The target is 2-phospho-L-lactate guanylyltransferase from Methanopyri.

Target sequence: MRFVVPFADRGDRKTRLSSCMDEETRERFALAMLRHVVRVLSKFGEVEVVTPDSSLSVPGTKVRRSDASLDELPLPDGEFGLVMSDLPLLSEEDVERALEGLKDADVVLCPSRRGGTSGVFVRKGVRFRPTFGGVSFPRNLRRAEKQGVEVAVVKSLGFFADVDEPEDLLDAALLGRREVAKIARSVVEV

Starting minibinder sequence: MSPKEKFASKIDAGISPEDIFGFAFDRLTDGLGRERMIGIYRYLAEKFPKHADYLNRLIKKLQ

Every verdict on binding here is computed from a predicted structure, with neither structures nor outcomes measured.

In the starting design, the first incumbent, binder Arg27 hydrogen-bonds to the backbone of target Leu175 and rests against target Arg177 despite their like charges. What does the mutation R27F do?

Prediction: The variant is expected to be a weaker binder, and it cannot be placed reliably on the target. Phenylalanine removes the repulsion, but its side chain cannot hydrogen-bond, which may matter more.

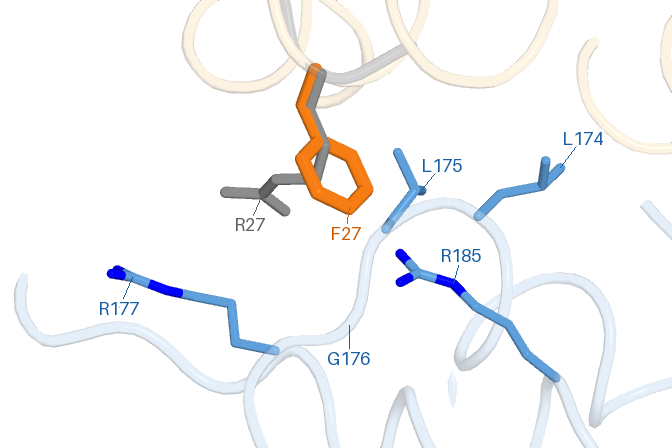
R27F overlaid on the incumbent's pose near target Leu175 and Arg177, with the old side chain gray, the new one orange and target residues blue. Only one of the repeated predictions is pictured each time, with dashes for its possible hydrogen bonds; the text counts only contacts that most of the models share.

Binder Gly14, in the loop after helix 1, only grazes target Lys155. How does G14E fare?

Prediction: A weaker binder is expected, with no dependable bound structure. Glutamate could in principle pair with the lysine, but the loop may need a backbone shape that glycine adopts more easily.

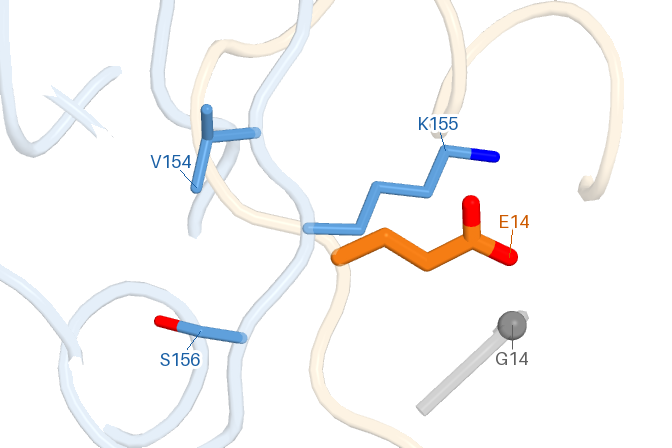
G14E on the incumbent's pose, beside target Val154, Lys155 and Ser156.

Arg36, in the binder's helix 3, makes marginal contact with target Val190. What follows from R36W?

Prediction: This variant is expected to bind more weakly than the incumbent. Its placement is uncertain, and the slight original contact does not explain the loss.

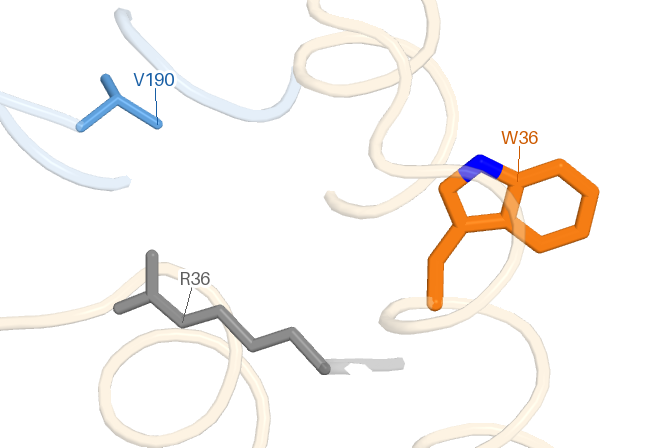
R36W laid onto the incumbent's pose, with target Val190.

Binder Arg27 reaches from helix 2 to the backbone of target Leu175, close to target Arg177. What happens with the neutral, polar side chain of R27Q?

Prediction: Weaker binding is expected, and no clear docking arrangement emerges. Glutamine can donate hydrogen bonds, so this result and the phenylalanine one suggest that arginine's reach or charge also matters.

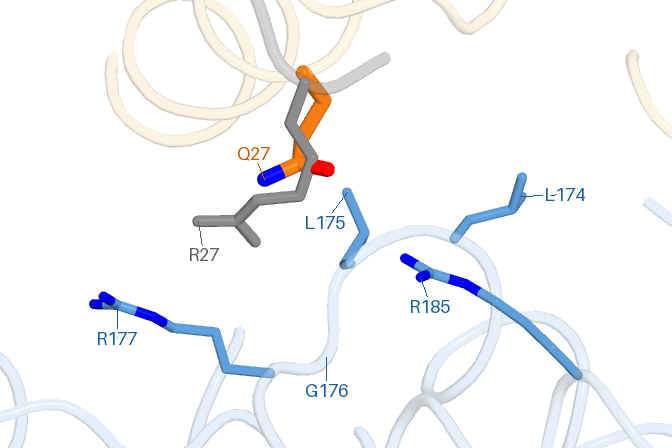
R27Q superimposed on the incumbent's pose, near target Leu175, Gly176 and Arg177.

Phe25, in the binder's helix 2, has no consistent contact with the target. Does F25N change anything?

Prediction: It is expected to make a weaker binder, one with no settled position on the target. Interface contacts offer no explanation. The ring may support the binder's own fold in a way that small, polar asparagine cannot.

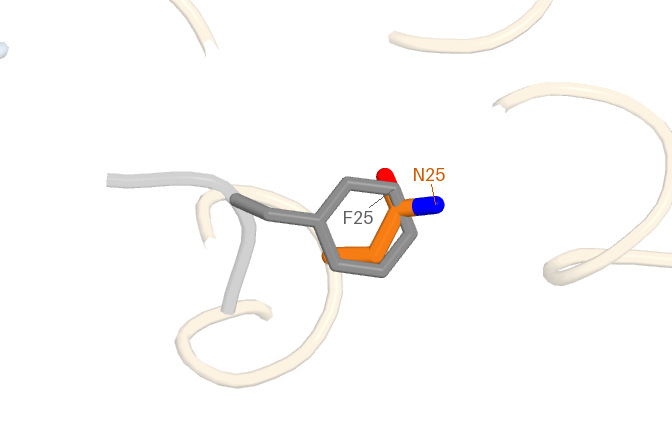
F25N on the incumbent's pose, with no target residue close enough to draw.

Binder Leu32, in helix 2, lies against target Leu174 and Val190. What is the effect of L32A?

Prediction: The alanine variant is predicted to be a weaker binder. The modelled complex is unreliable, but a methyl group is probably too short to cover these hydrophobic residues.

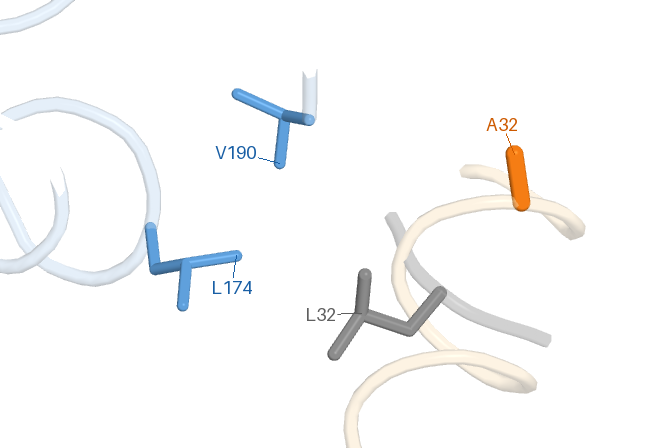
L32A with target Leu174 and Val190.

Binder Gly14 brushes target Lys155 from its loop. How does the uncharged replacement G14Q compare with the incumbent?

Prediction: Binding is expected to weaken, and the bound arrangement is unresolved. Since glutamine and glutamate both lose, the cause is more likely the loss of glycine's flexibility or small size than charge.

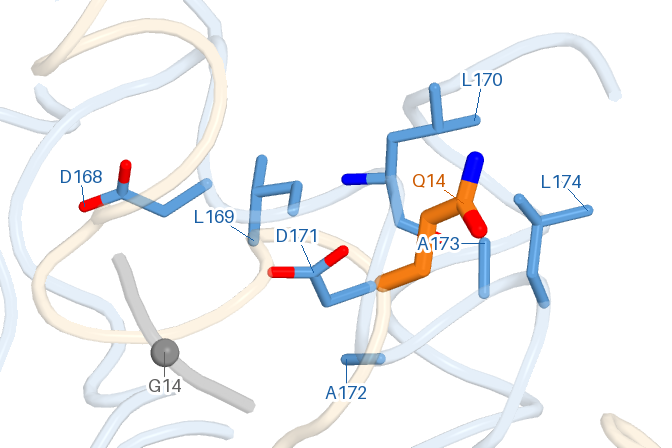
G14Q overlaid on the incumbent's pose, with target residues Asp168 through Leu174 drawn.

Pro3, early in the binder's helix 1, touches target Leu170 and Leu174. What does P3K bring?

Prediction: A weaker binder is predicted, so the starting design remains the incumbent. The variant has no trustworthy placement. A charged, flexible lysine may suit these leucines less than a compact, nonpolar ring does.

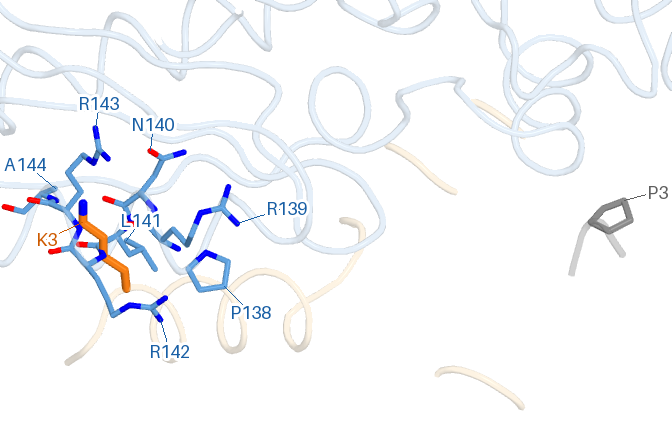
P3K overlaid on the incumbent's pose, with target residues Pro138 through Ala144 drawn.

Gly31, in the binder's helix 2, makes no lasting target contact. How does G31L fare?

Prediction: This variant is expected to be a much stronger binder and becomes the incumbent. Leu31 packs against target Leu174, Arg185 and Val190, and binder Phe7 gains contact with target Leu174. Binder Asp19 loses its hydrogen bond to the backbone of target Leu157, along with its proximity to target Asp94. Leucine probably fills an empty spot on a largely hydrophobic surface, and may also steady the helix better than glycine.

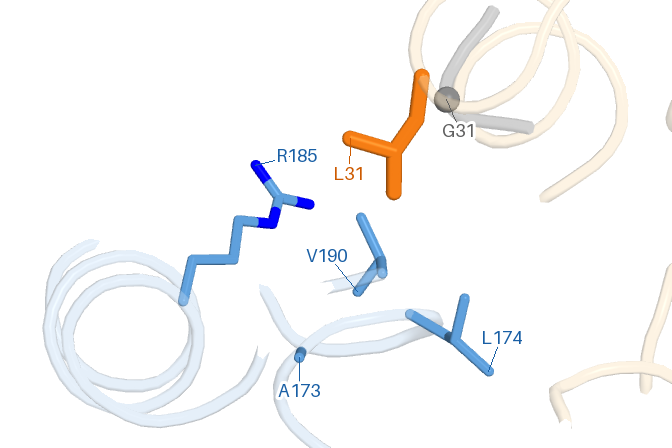
G31L among target Ala173, Leu174, Arg185 and Val190.

In this incumbent, binder Asp19 of helix 2 forms a salt bridge with target Arg97. What comes of lengthening it through D19E?

Prediction: A stronger binder is expected, and D19E is carried forward with G31L. Glu19 keeps the salt bridge, rests on target Ser156 and Leu157, and hydrogen-bonds to the latter's backbone. The extra methylene seems to let one side chain serve both sites. That apparently outweighs its closeness to negatively charged target Asp94 and the loss of packing between binder Arg27 and target Arg177.

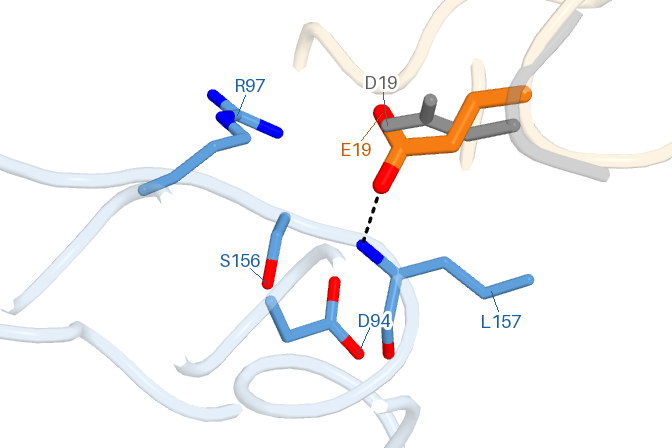
D19E with target Asp94, Arg97, Ser156 and Leu157.

Binder Lys6, in helix 1, touches target Leu170 and sits near the like charge of target Arg113. What does K6H do?

Prediction: Expected binding is about the same, so the incumbent stays. His6 keeps the Leu170 contact and packs against target Asp171, hydrogen-bonding to its side chain and backbone. Binder Arg27 regains its packing with target Arg177, while binder Pro3 loses target Leu170. The gains and losses may simply cancel.

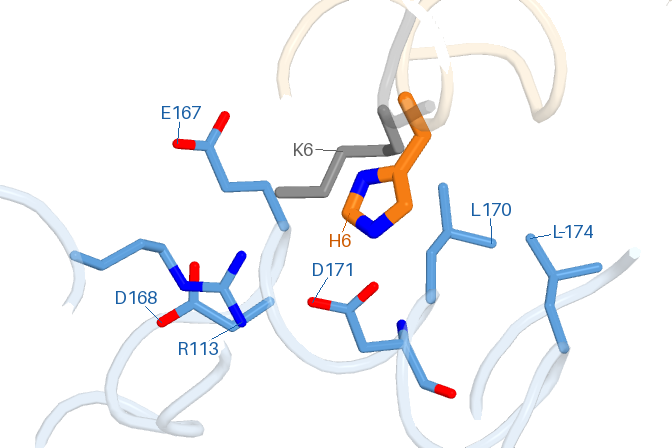
K6H near target Arg113, Leu170 and Asp171.

Phe7, in the binder's helix 1, covers target Leu174 and Leu175. What is the result of F7V?

Prediction: The variant is expected to be a far weaker binder and is set aside. No reliable complex emerges. Valine is hydrophobic too, but probably cannot span both leucines, and its branched shape is less suited to a helix.

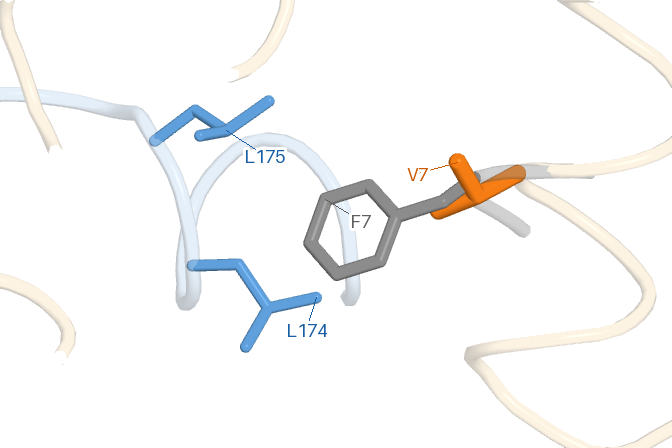
F7V on the incumbent's pose, facing target Leu174 and Leu175.

Binder Lys6 still lies against target Leu170, near target Arg113. How does the larger ring of K6Y fare?

Prediction: Tyrosine is expected to give a weaker binder, so lysine stays. Tyr6 touches target Leu170, Asp171, Leu174 and Leu175 and hydrogen-bonds to Asp171. Binder Met1 replaces Pro3 against target Leu170, and binder Arg27 packs against target Arg177. However, binder Lys10 loses target Leu157 and Phe160. The bulky ring may win its local contacts at the expense of the fit farther along the helix.

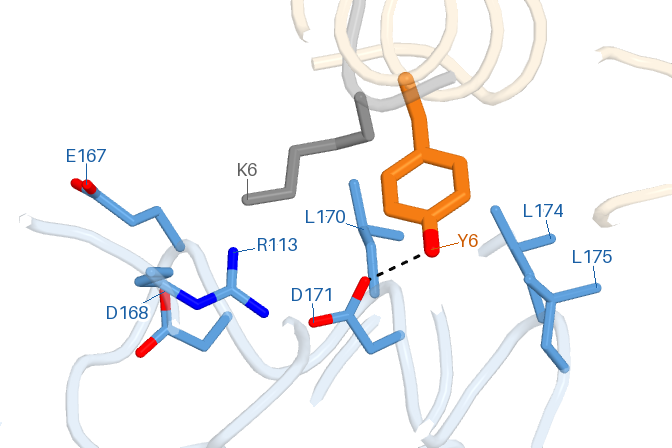
K6Y with target Leu170, Asp171, Leu174 and Leu175.

Binder Arg27 now hydrogen-bonds to the backbones of target Leu175 and Gly176, near target Arg177 and Arg185. What happens when R27D reverses its charge?

Prediction: A much weaker binder is expected, with no credible placement, and arginine is retained. Although aspartate complements the nearby charges, it is short and cannot donate hydrogen bonds to backbone carbonyls. Together with R27F and R27Q, this suggests that the site needs a long donor.

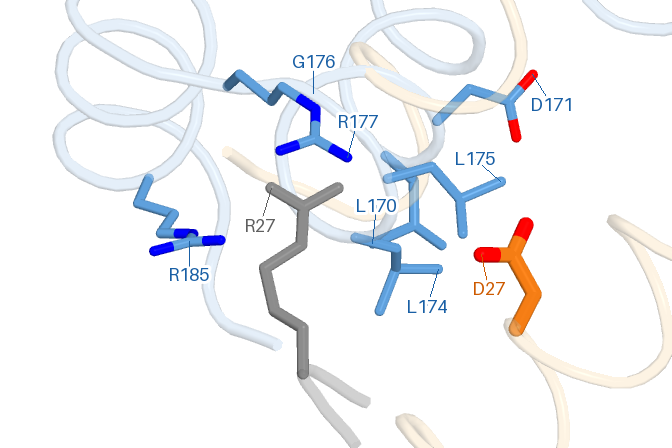
R27D laid onto the incumbent's pose, near target Leu175, Gly176, Arg177 and Arg185.

Binder Lys10, in helix 1, contacts target Leu157, Phe160 and Asp171, forming a salt bridge with the last while lying near target Arg113. What does K10F do?

Prediction: Binding is expected to be far stronger, and K10F joins G31L and D19E in the incumbent. Phe10 packs against the same residues and also target Ala161. Binder Lys6 takes over the salt bridge with Asp171 and gains contact with target Leu174. Binder Pro3, Arg27 and Leu32 lose their links to target Leu170, Gly176 and Leu174, respectively. The ring probably suits this mostly nonpolar patch better and removes a repulsion with Arg113, while the neighboring lysine supplies the charge pairing.

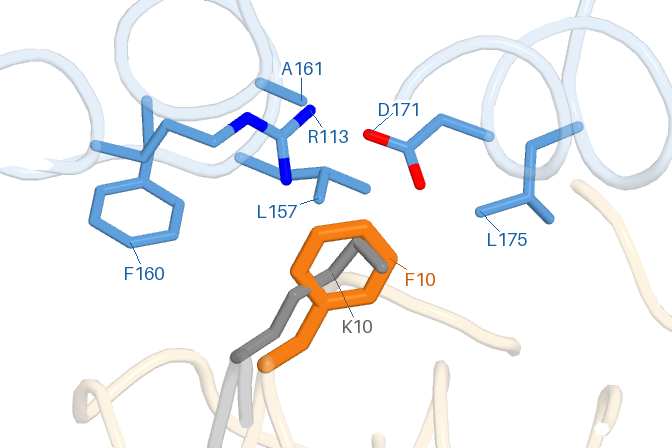
K10F among target Arg113, Leu157, Phe160, Ala161 and Asp171.

Ile15, in the binder's loop, rests on target Ser156 and Leu157. What follows from I15F?

Prediction: The variant is expected to bind about as well as the incumbent and is not adopted. Phe15 adds contacts with target Lys155 and Phe160, but binder Phe10 loses target Phe160 and Ala161, and binder Glu19 loses target Ser156. The two binder rings may be competing for one surface.

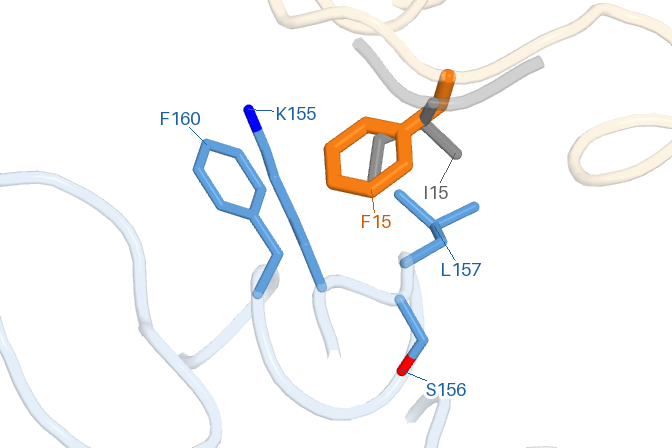
I15F beside target Lys155, Ser156, Leu157 and Phe160.

Glu46, in the binder's helix 3, has no persistent contact with the target. What is the effect of E46K?

Prediction: Essentially unchanged binding is expected, and the incumbent stands. Lys46 makes no regular target contact either, although binder Phe23 loses its contact with target Glu93. The position probably lies too far from the interface for its charge to matter much.

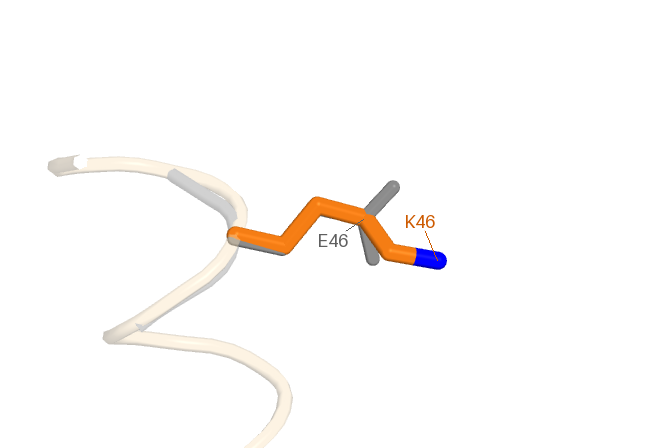
E46K, with no target residue near enough to draw.

The best design overall carries G31L, D19E and K10F. It is expected to be a much stronger binder than the starting design, and its interface is predicted with confidence.

Final sequence: MSPKEKFASFIDAGISPEEIFGFAFDRLTDLLGRERMIGIYRYLAEKFPKHADYLNRLIKKLQ

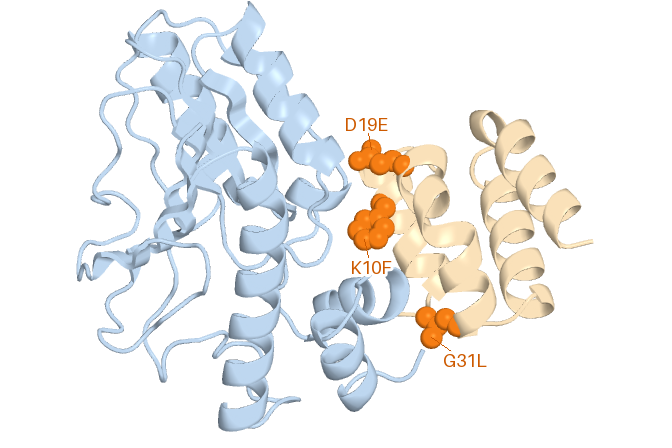
The whole final complex, with the target pale blue, the binder pale orange and the side chains from K10F, D19E and G31L as orange spheres.

Against this target, the predictions favor substantial hydrophobic side chains on two patches. Binder Phe7, Leu28, Leu31 and Leu32, helped by Pro3, cover the surface around target Leu174, Leu175 and Val190. An aromatic ring at binder position 10 covers target Leu157, Phe160 and Ala161, flanked by binder Ala13 and Ile15. Around these patches, the favored polar side chains are long: binder Glu19 links target Arg97 to the backbone of target Leu157, binder Arg27 donates a hydrogen bond to the backbone of target Leu175, and binder Lys6 pairs with target Asp171.

The predictions disfavor shrinking binder positions 7 and 32, placing lysine at 3, or replacing Arg27 merely because like charges lie nearby. They also favor keeping binder Gly14, Phe25 and Arg36, even though these touch the target little or not at all. Rings at binder positions 6 and 15 bring no predicted gain, probably because the contacts they add come at their neighbors' expense.